Designing a nanobody against UPF0231 protein VP2494

The target is the bacterial UPF0231 protein VP2494: MEFEFIRNTLMGEYYVKCSMGHEIVGRWLQEEIGKDPTMIAQVEALIDKAFSLPSQEHTLTGTEISLMIQGDEVLVQENALSHDYDVEMESEFDFYDAESTASCGIEDFVALIEQWKDFLNI

The starting nanobody, numbered sequentially rather than by an antibody scheme, is: DVQLQASGGGSVQAGGSLRLSCVASQNLSERTLLGWYRQVPGSQRERVALIYKGASIYAGSVEGRFTISRDNAKNSIYLQMNNLKPEDSAVYYCRAVSPNSYWGQGTQVTVSS

This is the structural model for those sequences.
Amino acid sequence: MEFEFIRNTLMGEYYVKCSMGHEIVGRWLQEEIGKDPTMIAQVEALIDKAFSLPSQEHTLTGTEISLMIQGDEVLVQENALSHDYDVEMESEFDFYDAESTASCGIEDFVALIEQWKDFLNI
Amino acid sequence: DVQLQASGGGSVQAGGSLRLSCVASQNLSERTLLGWYRQVPGSQRERVALIYKGASIYAGSVEGRFTISRDNAKNSIYLQMNNLKPEDSAVYYCRAVSPNSYWGQGTQVTVSS
Repeated sequence: MEFEFIRNTLMGEYYVKCSMGHEIVGRWLQEEIGKDPTMIAQVEALIDKAFSLPSQEHTLTGTEISLMIQGDEVLVQENALSHDYDVEMESEFDFYDAESTASCGIEDFVALIEQWKDFLNI
Repeated sequence: DVQLQASGGGSVQAGGSLRLSCVASQNLSERTLLGWYRQVPGSQRERVALIYKGASIYAGSVEGRFTISRDNAKNSIYLQMNNLKPEDSAVYYCRAVSPNSYWGQGTQVTVSS
């Protein structure tokens, strides 16, 4: 998983771009976390919990996109995929699920968060 | 940039022990994520052990047999490998994430039956 952080100097905004297959991770970081120090602290606390209790699933529920960590694996997923849809409906919507979920190693996720903080000068 | 120098590999019989070492070129903070990985030719590099802020995570295949540790005074990361099996034979790489990712050059471990 590779990332690029872009500063829009005209607008004072930040743009996060992740490599192919991890686009939702970039969306999650930009849309759910952003520059909010409280949200960043919650993510860091979740990482600490995941290392302390690796057998348990640790979740940070966002408004549209949620983060889950268990063991050495991190999952970022749109909330529609994590809720109970009627499992009897195998539909064309299955074609969109691969673009709405991604996983990475916890070490790559820590690198993302530390580089995001470095980019923000915090 | 951080440079990592791995050492301690070698040949042992199954059931034996080895201790891998990895020395960093500069001080590593407690926020630096450290790890050991291994690779068999023709396969993807796999995660063996991670250490972050004093807590550790292990691959299931090595849990209870391997121990990752760090010594900040020596800028060193260790992997104690006990009860070695032939399937543990690989090149072992250390890694530091701070915030960029840095890799050691690797050290060969060969376990004979």

Every structure and binding outcome here is a computed prediction, and none has been measured.

1. The first round pairs L33R with R95I and is predicted to bind far more weakly than the starting design, which remains the template. In the template, binder L33 in CDR1 lies against target F51, E107 and V110, while binder R95 in CDR3 forms salt bridges with target E107 and D108. The variant has no reliable pose. Placing a charge against a partly hydrophobic surface and removing the salt bridges could each be costly.

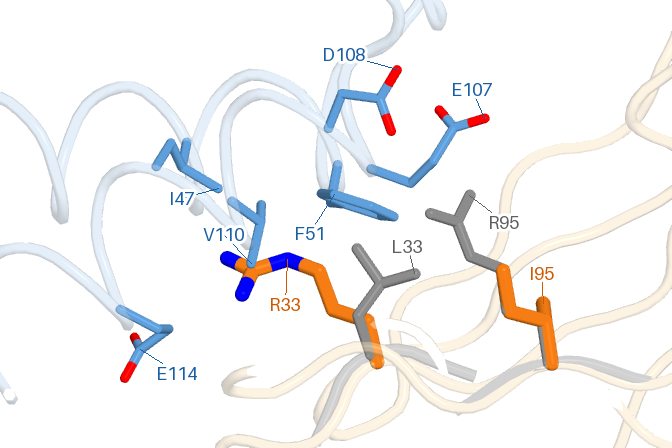
L33R and R95I, overlaid on the earlier pose near target F51, E107, D108 and V110, with old side chains gray, new ones orange and target residues blue. These views use one predicted model apiece and draw its polar contacts as dashes; the text counts only contacts that most of the models share.

2. Together, L33Y and Y52F are expected to reduce affinity sharply, and both are dropped. Binder Y52 in CDR2 covers target I47, F51 and V110, sharing part of that patch with L33. One swap removes a hydroxyl and the other adds a large ring, but the modelled complex is too uncertain to show which matters.

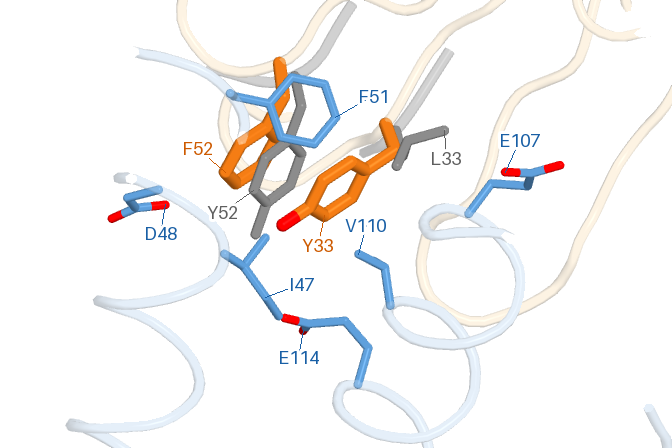
L33Y and Y52F near target I47, F51, E107 and V110.

3. Combining L50R with N100L is predicted to diminish binding greatly, so the template stands. Binder L50 in CDR2 rests on target F51, whereas N100 in CDR3 only grazes target Q115. No dependable pose emerges. The charge introduced at a hydrophobic contact is a plausible cause, though the swaps are not tested apart.

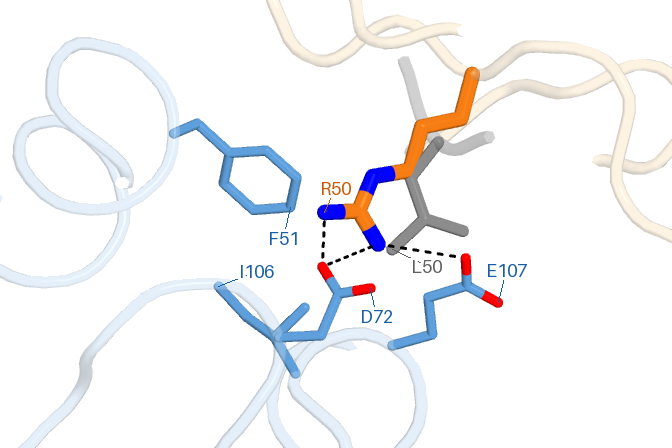
L50R near target F51, D72, I106 and E107.

4. With P99V, the nanobody is predicted to bind more tightly, and this variant becomes the template. The CDR3 proline packs against target E114 and Q115. Valine instead packs against E114 and D118, while keeping the backbone hydrogen bond to Q115. Its branched side chain and freer backbone may fit this stretch of target helix better.

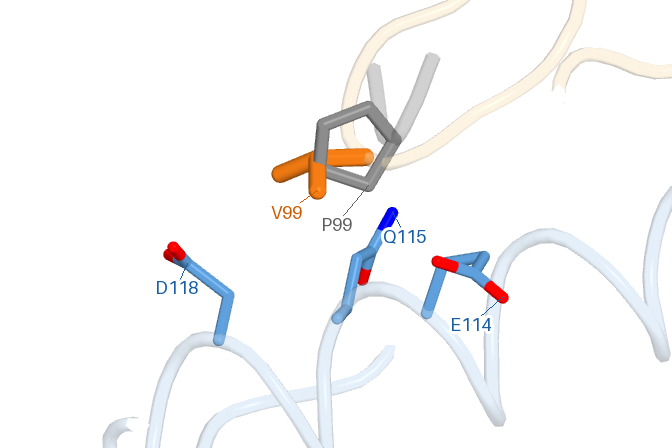
P99V beside target E114, Q115 and D118.

5. S98G leaves predicted binding essentially unchanged and is not kept. The CDR3 serine only brushes target A111 and E114, and glycine does the same while also skimming Q115. Binder R31 gains packing on target E114, to no evident benefit. The serine side chain seems to contribute little.

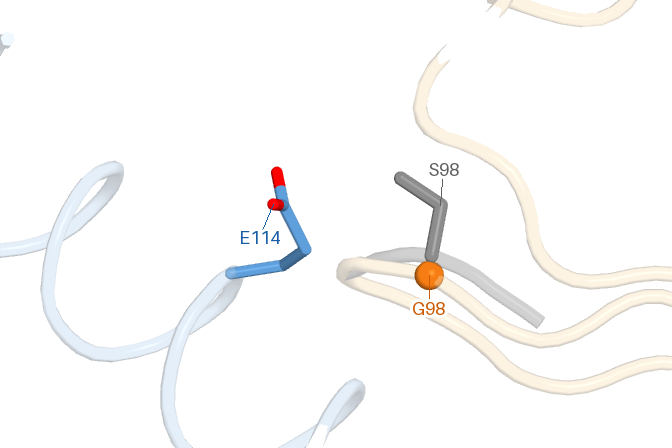
S98G beside target E114.

6. The CDR2 swaps K53G and I57M are expected to enhance affinity, and both join P99V in the template. Binder I57 touches target F51 and P54, and the longer, flexible methionine extends this contact to the loop residues G71 and D72. Glycine gives up the salt bridge from K53 to target D48, but binder R31 now pairs with D48. R31 also packs on target E44, leaving behind its bridge to E114 and the like charge of K117, and binder L33 gains target I106. Broader packing and a better placed arginine may both help, but neither swap can be credited alone.

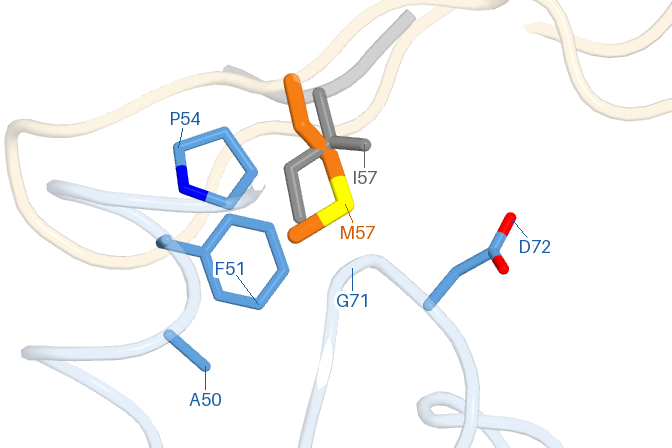
I57M among target F51, P54, G71 and D72.

7. V97K is predicted to diminish binding severely and is discarded. Valine in CDR3 sits against target E107 and A111. Lysine keeps those contacts and adds a salt bridge to target D108, yet binder R47 and R95 both lose their packing on E107. The long, charged side chain may unsettle its neighbours by more than the new ion pair is worth.

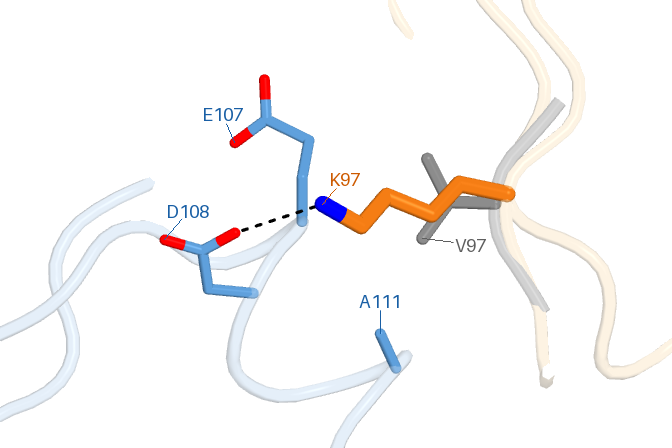
V97K near target E107, D108 and A111.

8. A variant carrying L50F and A55V is predicted to bind much more weakly, leaving the template as it is. Both CDR2 positions touch target F51 before and after the swaps. The phenylalanine also reaches target I106 and E107, while binder R95 loses its packing on E107. Extra bulk at either position may crowd an already close fit.

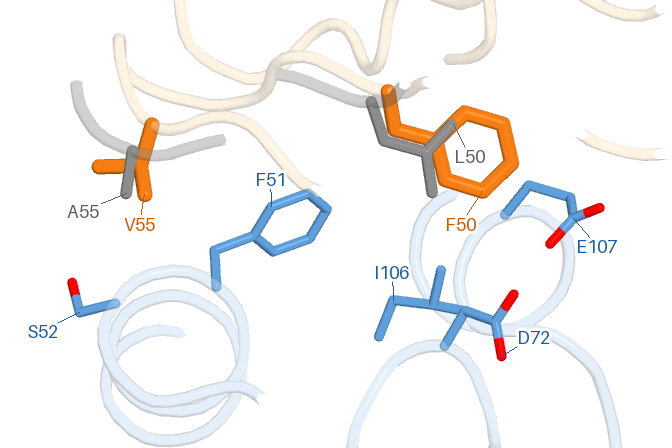
L50F and A55V around target F51, I106 and E107.

9. A steep fall in affinity is expected from R31E, which is not carried forward. The CDR1 arginine forms salt bridges with target E44 and D48, and with glutamate the model finds no convincing pose. Reversing the charge probably turns attraction to this acidic patch into repulsion.

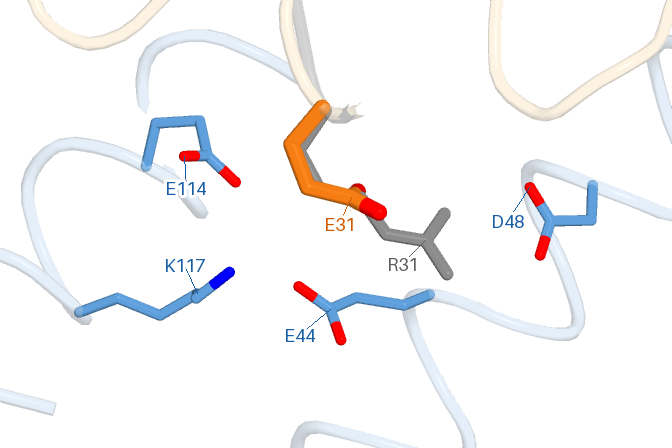
R31E, overlaid on the earlier pose near target E44, D48, E114 and K117.

10. R31N with S98H is predicted to diminish binding heavily, and the template is retained. Neutral asparagine loses the bridges to target E44 and D48 and merely skims Q115. Histidine makes no lasting contact where serine brushed target A111 and E114. Loss of the arginine is the likelier cause, given round 9, although the histidine may contribute.

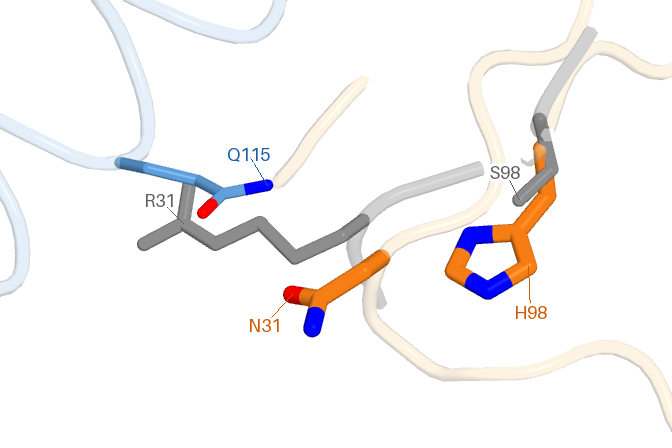
R31N and S98H near target Q115, with the old binder overlaid on the new pose.

11. The pair Y52R and S56R is expected to reduce affinity and is set aside. Binder R52 keeps tyrosine's contacts with target I47 and F51, loses V110 and forms a salt bridge with D48. Binder R31 meanwhile loses D48 and ends up near the positive target K117. Position 56 only grazes target F51 with either side chain. The variant appears to give up aromatic packing just to pass a salt bridge from one arginine to another.

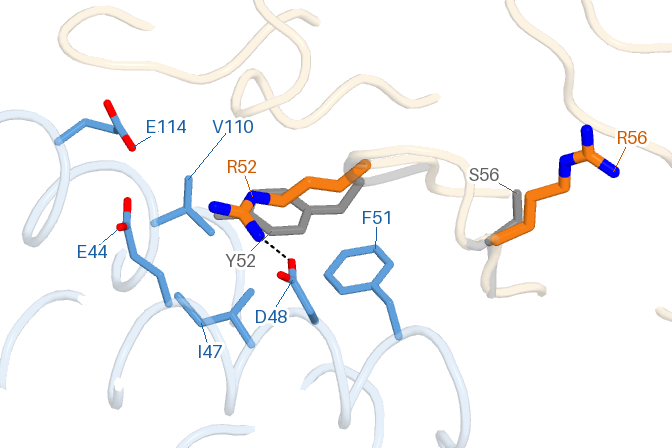
Y52R and S56R near target I47, D48, F51 and V110.

12. With R31G and L33F, the binder is predicted to bind far more weakly, so neither swap stays. Glycine abandons target E44 and D48. Phenylalanine touches the same target residues as leucine, but binder Y52 loses target V110, and binder R95 trades packing on E107 for a salt bridge. The missing arginine could explain much of the loss, and the larger ring may add crowding.

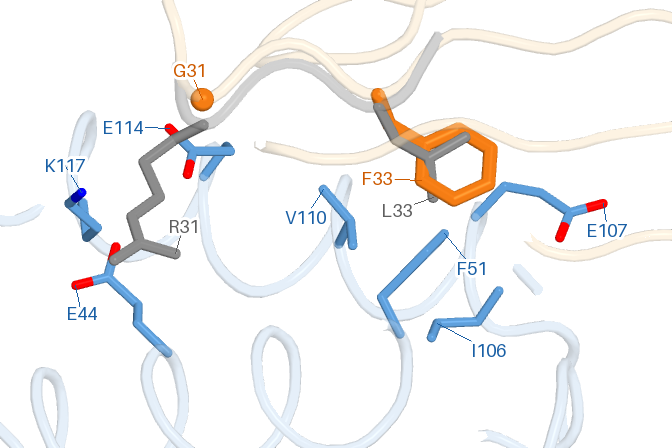
R31G and L33F near target E44, F51, I106, E107 and V110.

13. L33M plus V97F is expected to reduce affinity greatly, and the template holds. Methionine loses leucine's contact with target I106, and phenylalanine loses valine's contact with A111. Binder L50 picks up target E107, but R47 and R95 stop packing there and M57 slips off target P54. Both new side chains are hydrophobic, which suggests that shape is the problem.

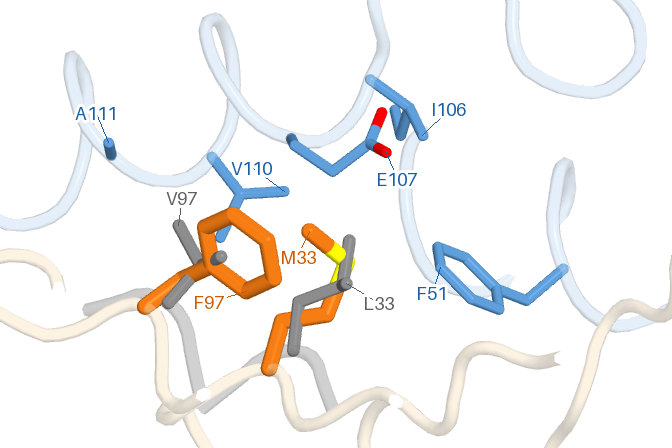
L33M and V97F near target F51, I106, E107 and A111.

14. Much weaker binding is predicted for L33Y with V99Y, and the pair is dropped. Large rings replace the leucine on the target's F51 patch and the valine against target E114 and D118. Either could be too bulky, but without a trustworthy pose the contacts cannot settle the question.

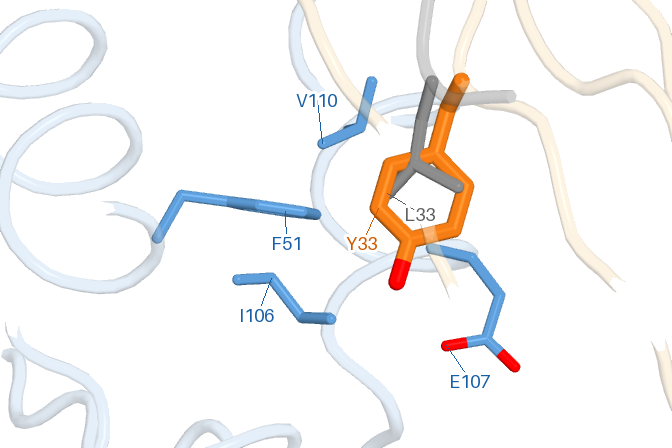
L33Y near target F51, I106, E107 and V110.

15. A55S is expected to have little effect on affinity, so the template keeps alanine. Serine preserves the packing on target F51 and adds a hydrogen bond to target S52. That bond may only replace one otherwise made with water, giving no net gain.

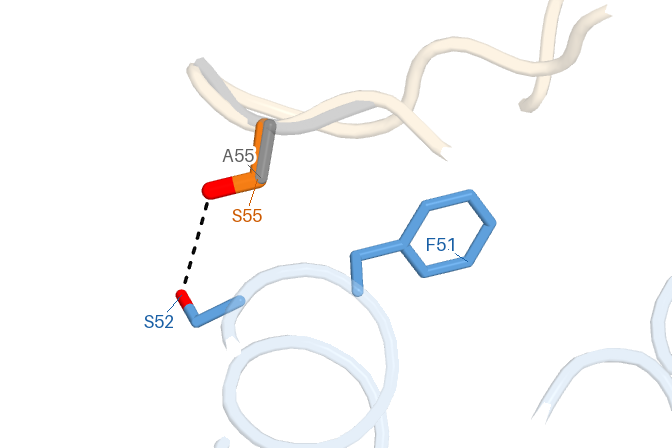
A55S beside target F51 and S52.

16. R95V and V97L together are predicted to diminish binding drastically and are not adopted. The short valine at 95 no longer holds contact with target E107, leucine at 97 loses A111, and binder R47 loses its packing on E107. As in rounds 7 and 13, lengthening residue 97 accompanies a disturbance around this glutamate, though here the removal of R95 may be just as important.

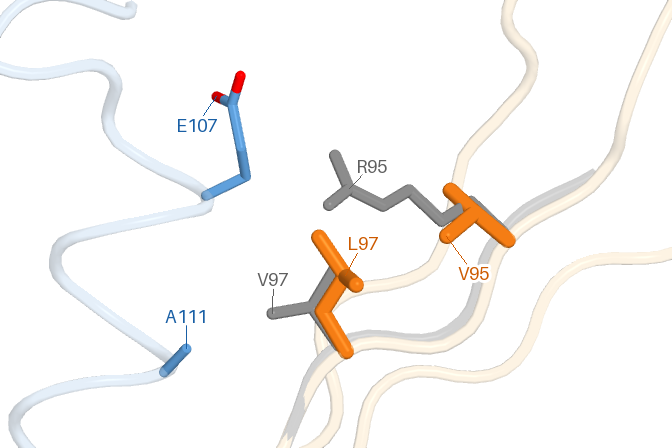
R95V and V97L near target E107 and A111.

17. On its own, L33Y is predicted to bind more weakly than the template and is left out. Tyrosine keeps target F51, E107 and V110 but loses I106. Binder Y37 loses its hydrogen bond to E107, and R47 and R95 lose their packing on it. A salt bridge from R95 to E107 and new packing of binder A55 on target S52 do not compensate. The ring probably fits less well than leucine and disturbs the side chains around it.

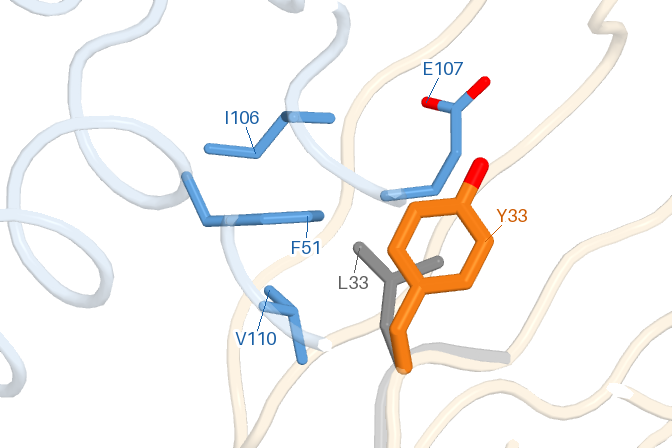
L33Y among target F51, I106, E107 and V110.

The best design is the template from round 6, carrying K53G, I57M and P99V. It has a confidently modelled interface and is predicted to bind far more tightly than the starting nanobody.

Its sequence is: DVQLQASGGGSVQAGGSLRLSCVASQNLSERTLLGWYRQVPGSQRERVALIYGGASMYAGSVEGRFTISRDNAKNSIYLQMNNLKPEDSAVYYCRAVSVNSYWGQGTQVTVSS

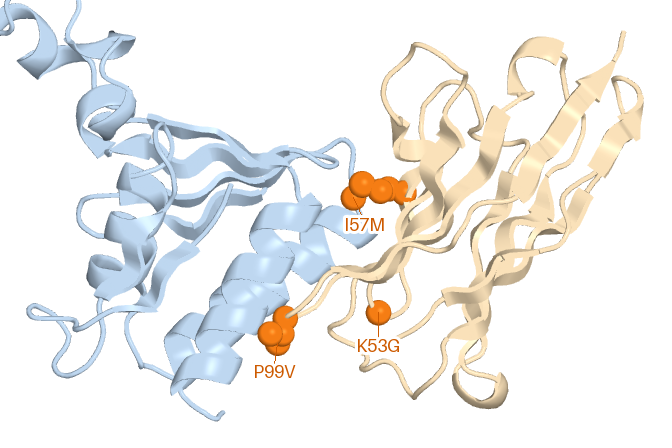
The final complex, with the target pale blue, the binder pale orange and the side chains that differ from the start as orange spheres.

The predictions favor a binder that surrounds target F51 and its hydrophobic neighbours I47, I106 and V110 with closely fitting side chains: leucine at binder positions 33 and 50, tyrosine at 52 and a small alanine or serine at 55. Methionine at 57, paired with glycine at 53, extends this surface to the target's G71 and D72.

The acidic parts of the target call for well placed partners. Binder R31 pairs with target E44 and D48, and framework R47 with D72 and E107. Framework Y37 hydrogen-bonds to E107, and R95 packs against it, although Y37 and R47 are never varied, so their importance is inferred from contacts alone. In CDR3, the models favor compact valines, at 97 against target E107 and A111 and at 99 against E114 and D118, with a backbone hydrogen bond to Q115.

The predictions argue against removing or reversing the charge at 31, replacing leucine at 33, lengthening residue 97, or putting arginine into the hydrophobic patch, though much of this evidence comes from paired swaps. An added salt bridge or hydrogen bond is no guarantee of better predicted affinity, especially when the packing around target E107 is lost.